Q: The target is the homeodomain-like domain-containing protein from Halolactibacillus halophilus.

Target sequence: MINMNDCIDSVRLFTEKEDIMIINFKYINGKKPKEIAKLMNRDEAQISNRIDALVSSNEWAKSLHVMQLKTKARVRELRNKKIIERHESGMSRHEISKELGIAKQTVTNVVMRWRNEKNLSES

Starting binder: SSKLIINLIEDFVKKYPNKVEKYFKIKSSSKESKEEVDDKIFDLLLSMPKSARPIFVAFEDFLDEQ

This is the structural model for those sequences.
């Protein structure tokens, strides 16, 4: 349960300049909340909570977050395509894992999901 | 904030000239299949730090809009 006074106090603990620093550390420099807290001499939980708040309330943070989500989706899509192409060519899941340097469980999950989607679309 | 994204793209191009050059070589190849191009773009994307990857995708989108 979020206490409204705790929300208000959290916002007052960070200046606009500090918000910009947090956004840059998180999205431009790729730092984790623990690293950001250390660099800013702040509490890690307060940094994590502020990142979540900024993604909801700050248009620049939201834009960078969306860019990150799009990129993760693109990487996953390309990876999955490479896995399925090799599966369709007759490679075993173990061989695919070794060739692409991808965990065997990941290869299995991708192939199984693809089979399920293929079976549904063929009905 | 479009100006800020363009600044990030410009900084990316300055910081990773080898990645940019490789991207254009991949995209300019008329002899490769779409599959071969996609494989090369995937490898290029993974060759850069995780924090640079969203900016590379923004760079691609910027070029497509031109």
């Amino acid at each position: 349960m979020i206490n409204m006074n705790d929300c208000i106090d959290s916002v007052r603990l960070f200046t606009e300049k500090e918000d910009i620093m947090i956004i840059n550390f998180k999205y431009i420099n790729g730092k984790k909340p623990k690293e950001i807290a250390k660099l800013m001499n702040r509490d890690e939980a307060q940094i994590s909570n502020r990142i979540d708040a900024l993604v909801s309330s700050n248009e620049w943070a939201k834009s960078l977050h969306v860019m990150q989500l799009k990129t993760k989706a693109r990487v996953r899509e390309l990876r999955n395509k490479k896995i399925i192409e090799r599966h369709e060519s007759g490679m075993s899941r173990h061989e695919i894992s070794k060739e692409l340097g991808i965990a065997k469980q990941t290869v299995t999950n991708v192939v199984m999901r693809w089979r399920n989607e293929k079976n549904l679309s063929e009905s | 904030s479009s100006k800020l994204i363009i600044n990030l793209i410009e900084d990316f191009v300055k910081k990773y000239p080898n990645k940019v050059e490789k991207y254009f070589k991949i995209k300019s190849s008329s002899k490769e299949s779409k599959e071969e191009v996609d494989d090369k773009i995937f490898d290029l994307l993974l060759s850069m730090p995780k924090s640079a990857r969203p900016i590379f995708v923004a760079f691609e989108d910027f070029l497509d809009e031109q």

A: All structures and binding changes here are computed, with none confirmed by measurement.

Q: Does the Phe42→Tyr mutant bind more tightly than the starting design?

A: Yes, it is predicted to bind far more tightly and becomes the running best. In the binder's third helix, Phe42 packs against the target's Val75, Leu78, Arg79 and Lys82; tyrosine keeps all but Val75. Its hydroxyl may suit these partly charged surroundings, though no new contact accounts for the gain.

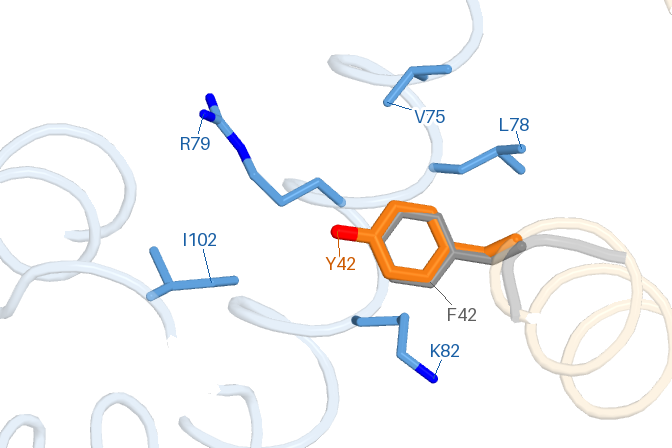
Phe42→Tyr near the target's Val75, Leu78, Arg79 and Lys82, with the old side chain gray, the new one orange and target residues blue. Throughout, dashed lines are the polar contacts of just the one model drawn; only those that persist from model to model count as bonds in the text.

Q: Would Glu60→Ala give me a better binder?

A: No, a far worse one is predicted. Glu60, in the fourth helix, forms a salt bridge with the target's Arg74. Alanine cannot, and the mutant has no reliably modelled position on the target.

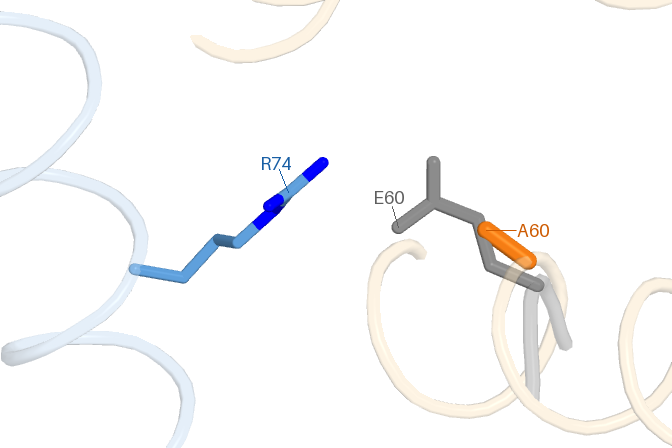
Glu60→Ala beside the target's Arg74.

Q: Is Glu60→Asp an upgrade or a downgrade?

A: A large predicted downgrade. Aspartate still pairs with the target's Arg74, as binder Asp61 now does. Binder Leu45 gains the target's Val75, but Ile5 loses the target's Trp60. Charge alone seems insufficient; glutamate's longer reach may keep the binder properly seated.

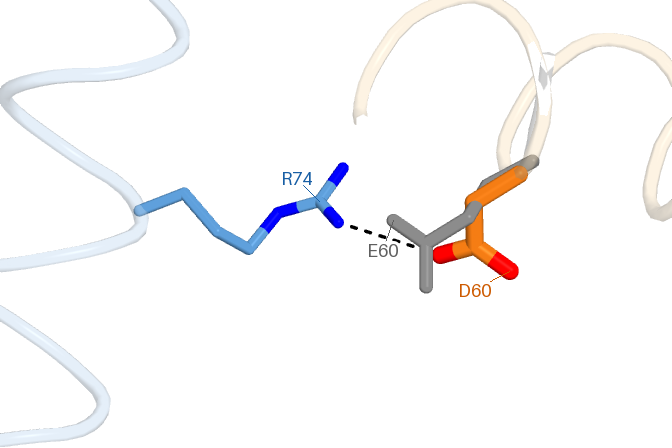
Glu60→Asp beside the target's Arg74.

Q: Does Asp61→Trp weaken or strengthen binding?

A: It weakens predicted binding greatly. This fourth-helix aspartate pairs with the target's Lys70, whereas tryptophan finds no lasting contact. Lost charge or added bulk could be responsible.

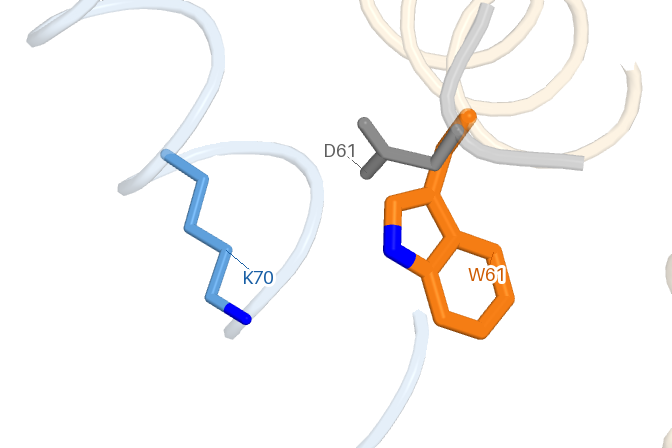
Asp61→Trp beside the target's Lys70.

Q: Does the binder do better with Asp39→Trp?

A: No, much worse in the prediction. Asp39, in the third helix, bridges to the target's Lys82 and Arg86, though it also lies near the like-charged Glu85. Tryptophan merely rests against Lys82 and Glu85, and a large ring probably suits this charged patch poorly.

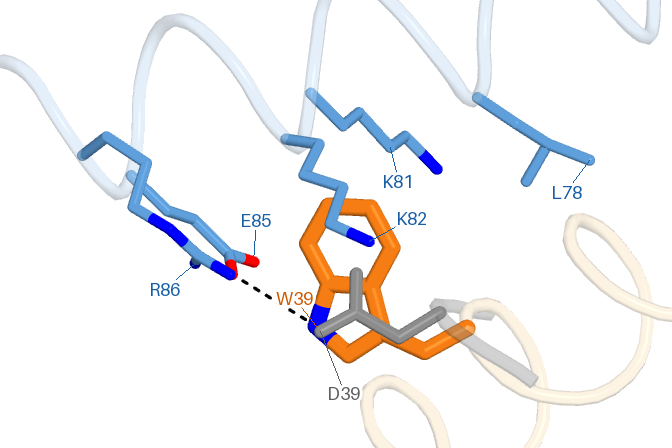
Asp39→Trp near the target's Lys82, Glu85 and Arg86.

Q: Does Leu8→Met bind more tightly than the running best?

A: No, far less tightly, as modelled. From the first helix, Leu8 lies against the target's Ile28 and Trp60. Methionine keeps Trp60 but trades Ile28 for Leu64, suggesting that branched leucine fits this hydrophobic patch better.

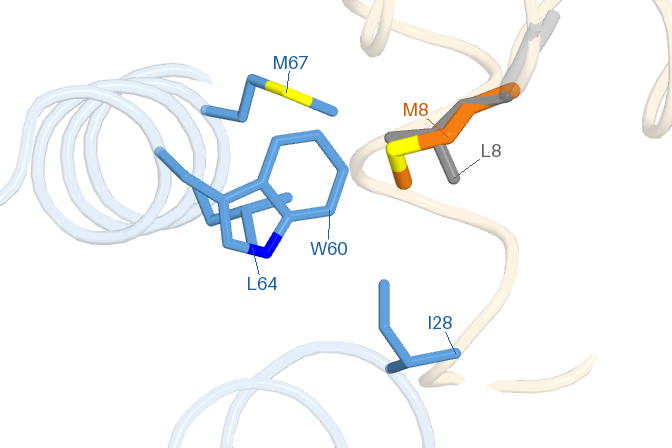
Leu8→Met among the target's Ile28, Trp60, Leu64 and Met67.

Q: Would Leu46→Met give me a better binder?

A: Yes, a better one is predicted, and the edit is carried forward. Leu46, in the third helix, only grazes the target's Val75, while methionine settles against it, plausibly through longer reach. Binder Asp61 loses its bridge to the target's Lys70, so that pairing appears dispensable here.

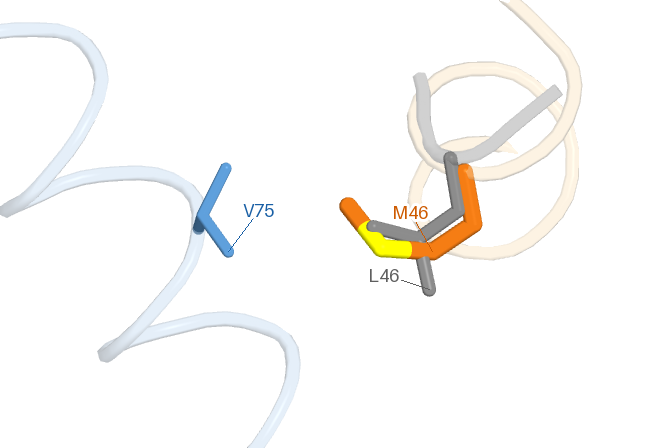
Leu46→Met beside the target's Val75.

Q: Is Ser1→Asp an upgrade or a downgrade?

A: Neither; it is a predicted sideways move and is not kept. At the binder's N-terminus, serine brushes the target's Trp60. Aspartate makes fuller contact, but a charged group may gain little from an aromatic ring.

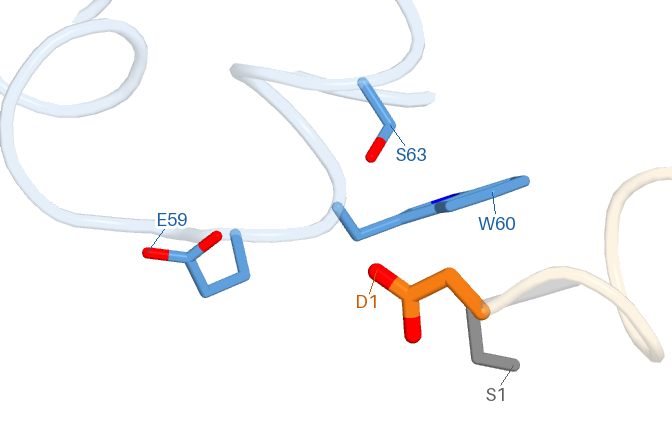
Ser1→Asp near the target's Glu59, Trp60 and Ser63.

Q: Does Leu4→Phe/Arg53→Lys weaken or strengthen binding?

A: It sharply weakens computed binding. In the first helix, phenylalanine keeps leucine's contact with the target's Trp60 and adds Leu64. In the fourth, lysine skims the target's Thr71 as arginine does. Binder Leu45 and Val57 gain the target's Val75 and Lys70, respectively, while Pro54 loses the target's Gln68. These shifts do not reveal which edit hurts.

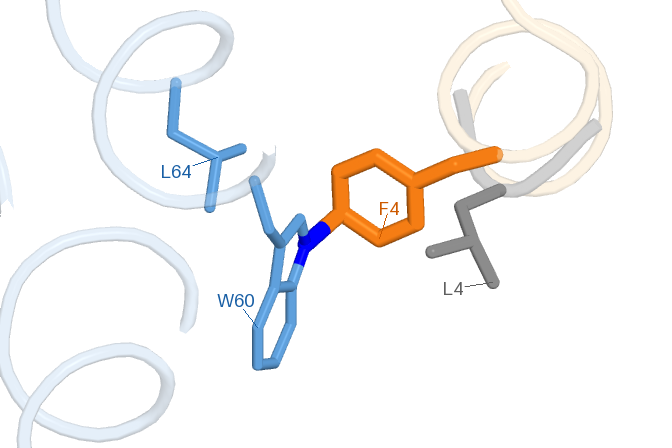
Leu4→Phe beside the target's Trp60 and Leu64.

Q: Does the binder do better with Ser1→Phe/Ser51→Trp?

A: No, it is predicted to do worse. Phenylalanine loses serine's faint touch on the target's Trp60. In the fourth helix, tryptophan presses against the target's Ile28, Asn29 and Gly30, which Ser51 only skirts, along with Tyr27. The added packing brings no net benefit, and neither edit can be blamed alone.

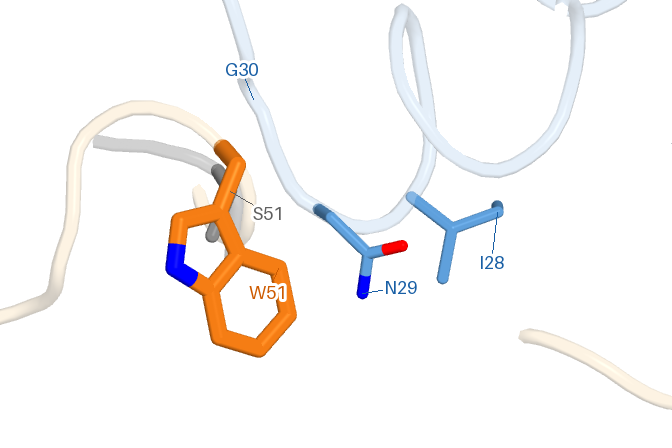
Ser51→Trp beside the target's Ile28, Asn29 and Gly30.

Q: Does Asp38→Phe bind more tightly than the running best?

A: No, far less tightly by prediction. Asp38, in the third helix, touches the target's Leu78 and forms a salt bridge with its Lys81. Phenylalanine only leans on Lys81. Binder Ile41 picks up Leu78, but that apparently cannot replace the charge pair.

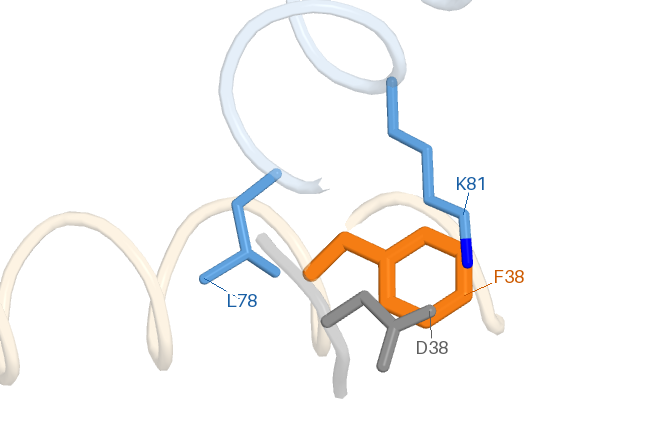
Asp38→Phe beside the target's Leu78 and Lys81.

Q: Would Leu8→Ala/Pro54→Ala give me a better binder?

A: No, the expected result is much worse. Ala8 loses the target's Ile28 and scarcely reaches its Trp60. Pro54, in the fourth helix, nestles against the target's Met67, Gln68 and Thr71, whereas alanine just brushes Met67 and Thr71. Binder Asp61 regains the target's Lys70, but thinner packing at either or both sites probably outweighs that.

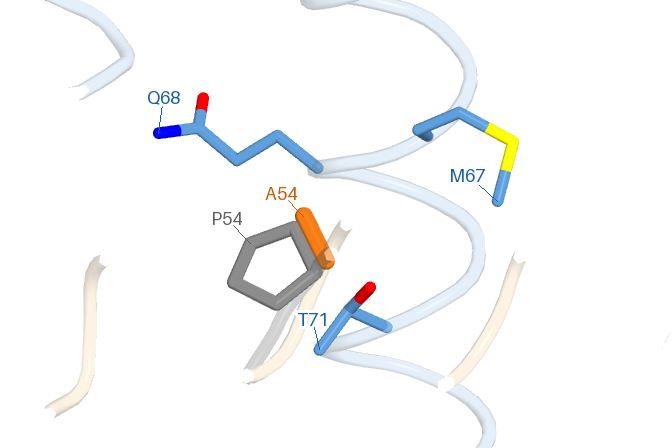
Pro54→Ala near the target's Met67, Gln68 and Thr71.

Q: Is Arg53→Ser an upgrade or a downgrade?

A: A steep predicted downgrade, with the binder's placement left uncertain. Arg53 makes only glancing contact with the target's Thr71, so its contacts do not explain the loss.

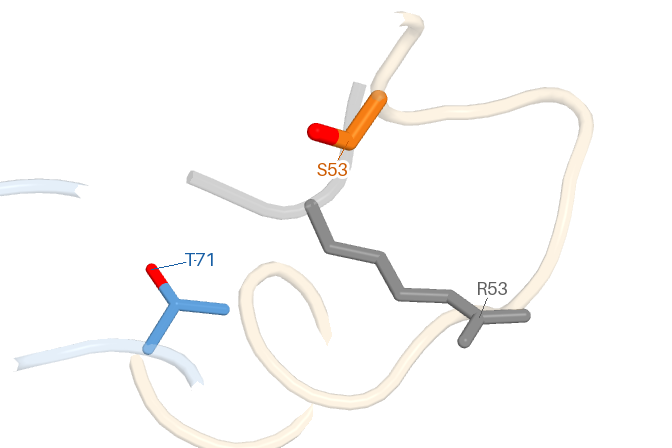
Arg53→Ser near the target's Thr71, with the mutant laid onto the earlier design's pose.

Q: Does Asp38→Glu/Tyr42→Leu weaken or strengthen binding?

A: It greatly weakens modelled binding. Glu38 keeps the bridge to the target's Lys81 but loses Leu78, while Leu42 keeps the target's Leu78 and Lys82 but loses Arg79. Binder Met46 and Val57 also leave the target's Val75 and Arg74. Binder Lys34 escapes the like-charged Lys81, but the reduced packing probably matters more. The two edits' effects cannot be separated.

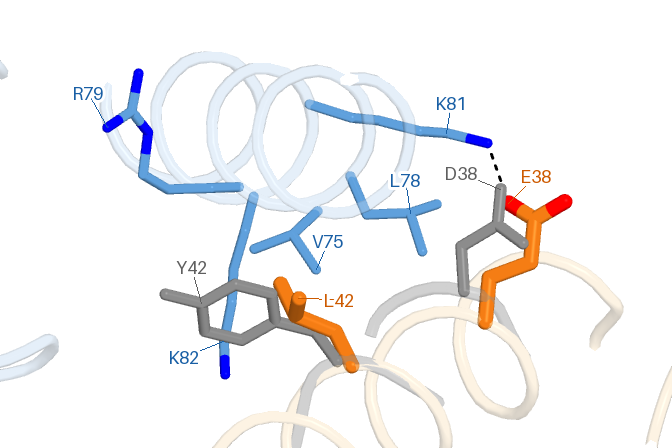
Asp38→Glu/Tyr42→Leu near the target's Val75, Leu78, Arg79, Lys81 and Lys82.

Q: Does the binder do better with Leu4→Arg/Asp39→Ser?

A: Yes, predicted binding improves, and both edits join the running best. Arginine lies against the target's Trp60 as leucine does, perhaps adding a cation–π attraction. Serine replaces aspartate's two salt bridges with a hydrogen bond to the target's Lys82 and removes the like charge near its Glu85. Binder Asp61 also regains the target's Lys70. Either edit could supply the gain.

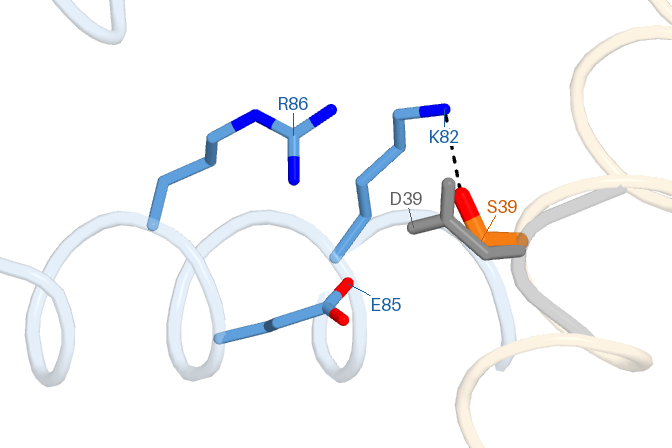
Asp39→Ser near the target's Lys82, Glu85 and Arg86.

Q: Does Ile5→Met/Asp38→Val bind more tightly than the running best?

A: No, it is predicted to bind far less tightly, and no dependable arrangement emerges. Ile5, in the first helix, sits against the target's Trp60 and Met67, and valine cannot reproduce Asp38's bridge to the target's Lys81. Either change could be responsible.

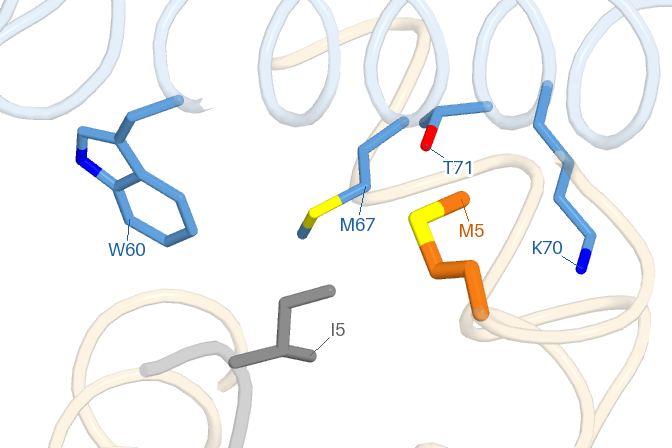
Ile5→Met near the target's Trp60, Met67, Lys70 and Thr71, with the mutant laid onto the earlier design's pose.

Q: Would Pro54→Tyr/Asp61→Asn give me a better binder?

A: No, a worse one is predicted. Tyrosine keeps proline's contacts with the target's Met67, Gln68 and Thr71, and adds packing and a hydrogen bond to the backbone at its Tyr27. Neutral Asn61 loses the bridge to the target's Lys70 and finds no stable partner. The cost could come from that loss or from replacing rigid proline.

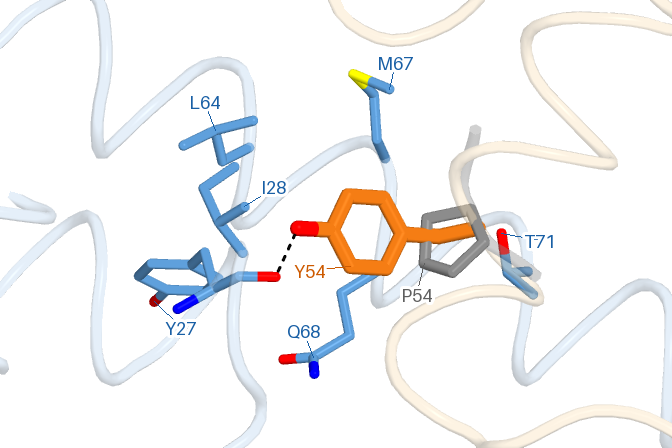
Pro54→Tyr near the target's Tyr27, Met67, Gln68 and Thr71.

Q: Which design is best overall?

A: The one carrying Leu4→Arg/Asp39→Ser/Phe42→Tyr/Leu46→Met. It is predicted to bind far better than the starting design, with a confidently modelled interface.

Final sequence: SSKRIINLIEDFVKKYPNKVEKYFKIKSSSKESKEEVDSKIYDLLMSMPKSARPIFVAFEDFLDEQ

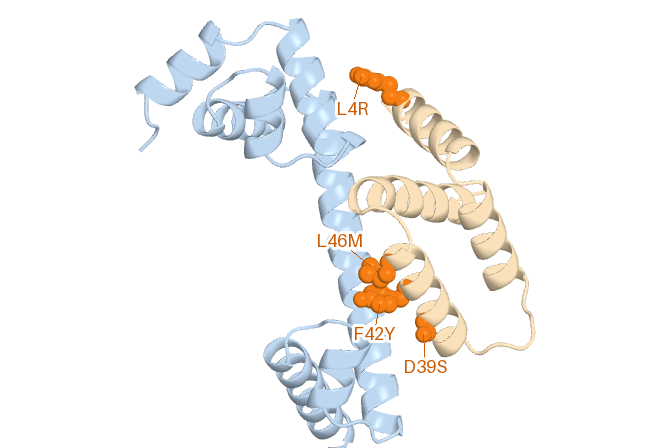
The final complex, with the target pale blue, the binder pale orange and side chains that differ from the start as orange spheres.

Q: What does this target want from a binder?

A: The predictions favor well-fitted packing combined with acidic partners for the target's basic residues. In the binder's first helix, they favor Ile5 and Leu8 against the target's Trp60, Met67 and Ile28. In the third, they favor Tyr42 across the target's Leu78, Arg79 and Lys82, and Met46 on its Val75. In the fourth, Pro54 and Val57 cover the target's Thr71 and its neighbors, and Arg53 is worth retaining despite its slight contact.

The best-supported charge pairs are binder Glu60 with the target's Arg74 and binder Asp38 with its Lys81. Binder Asp43 and Asp61 add bridges to the target's Lys82 and Lys70. Arg4 and the small, polar Ser39 are favored as a pair.

The predictions argue against large aromatic rings at binder positions 38, 39 and 61, shortening Glu60, and replacing Leu8 with methionine. Extra contact or a preserved charge does not by itself improve predicted binding.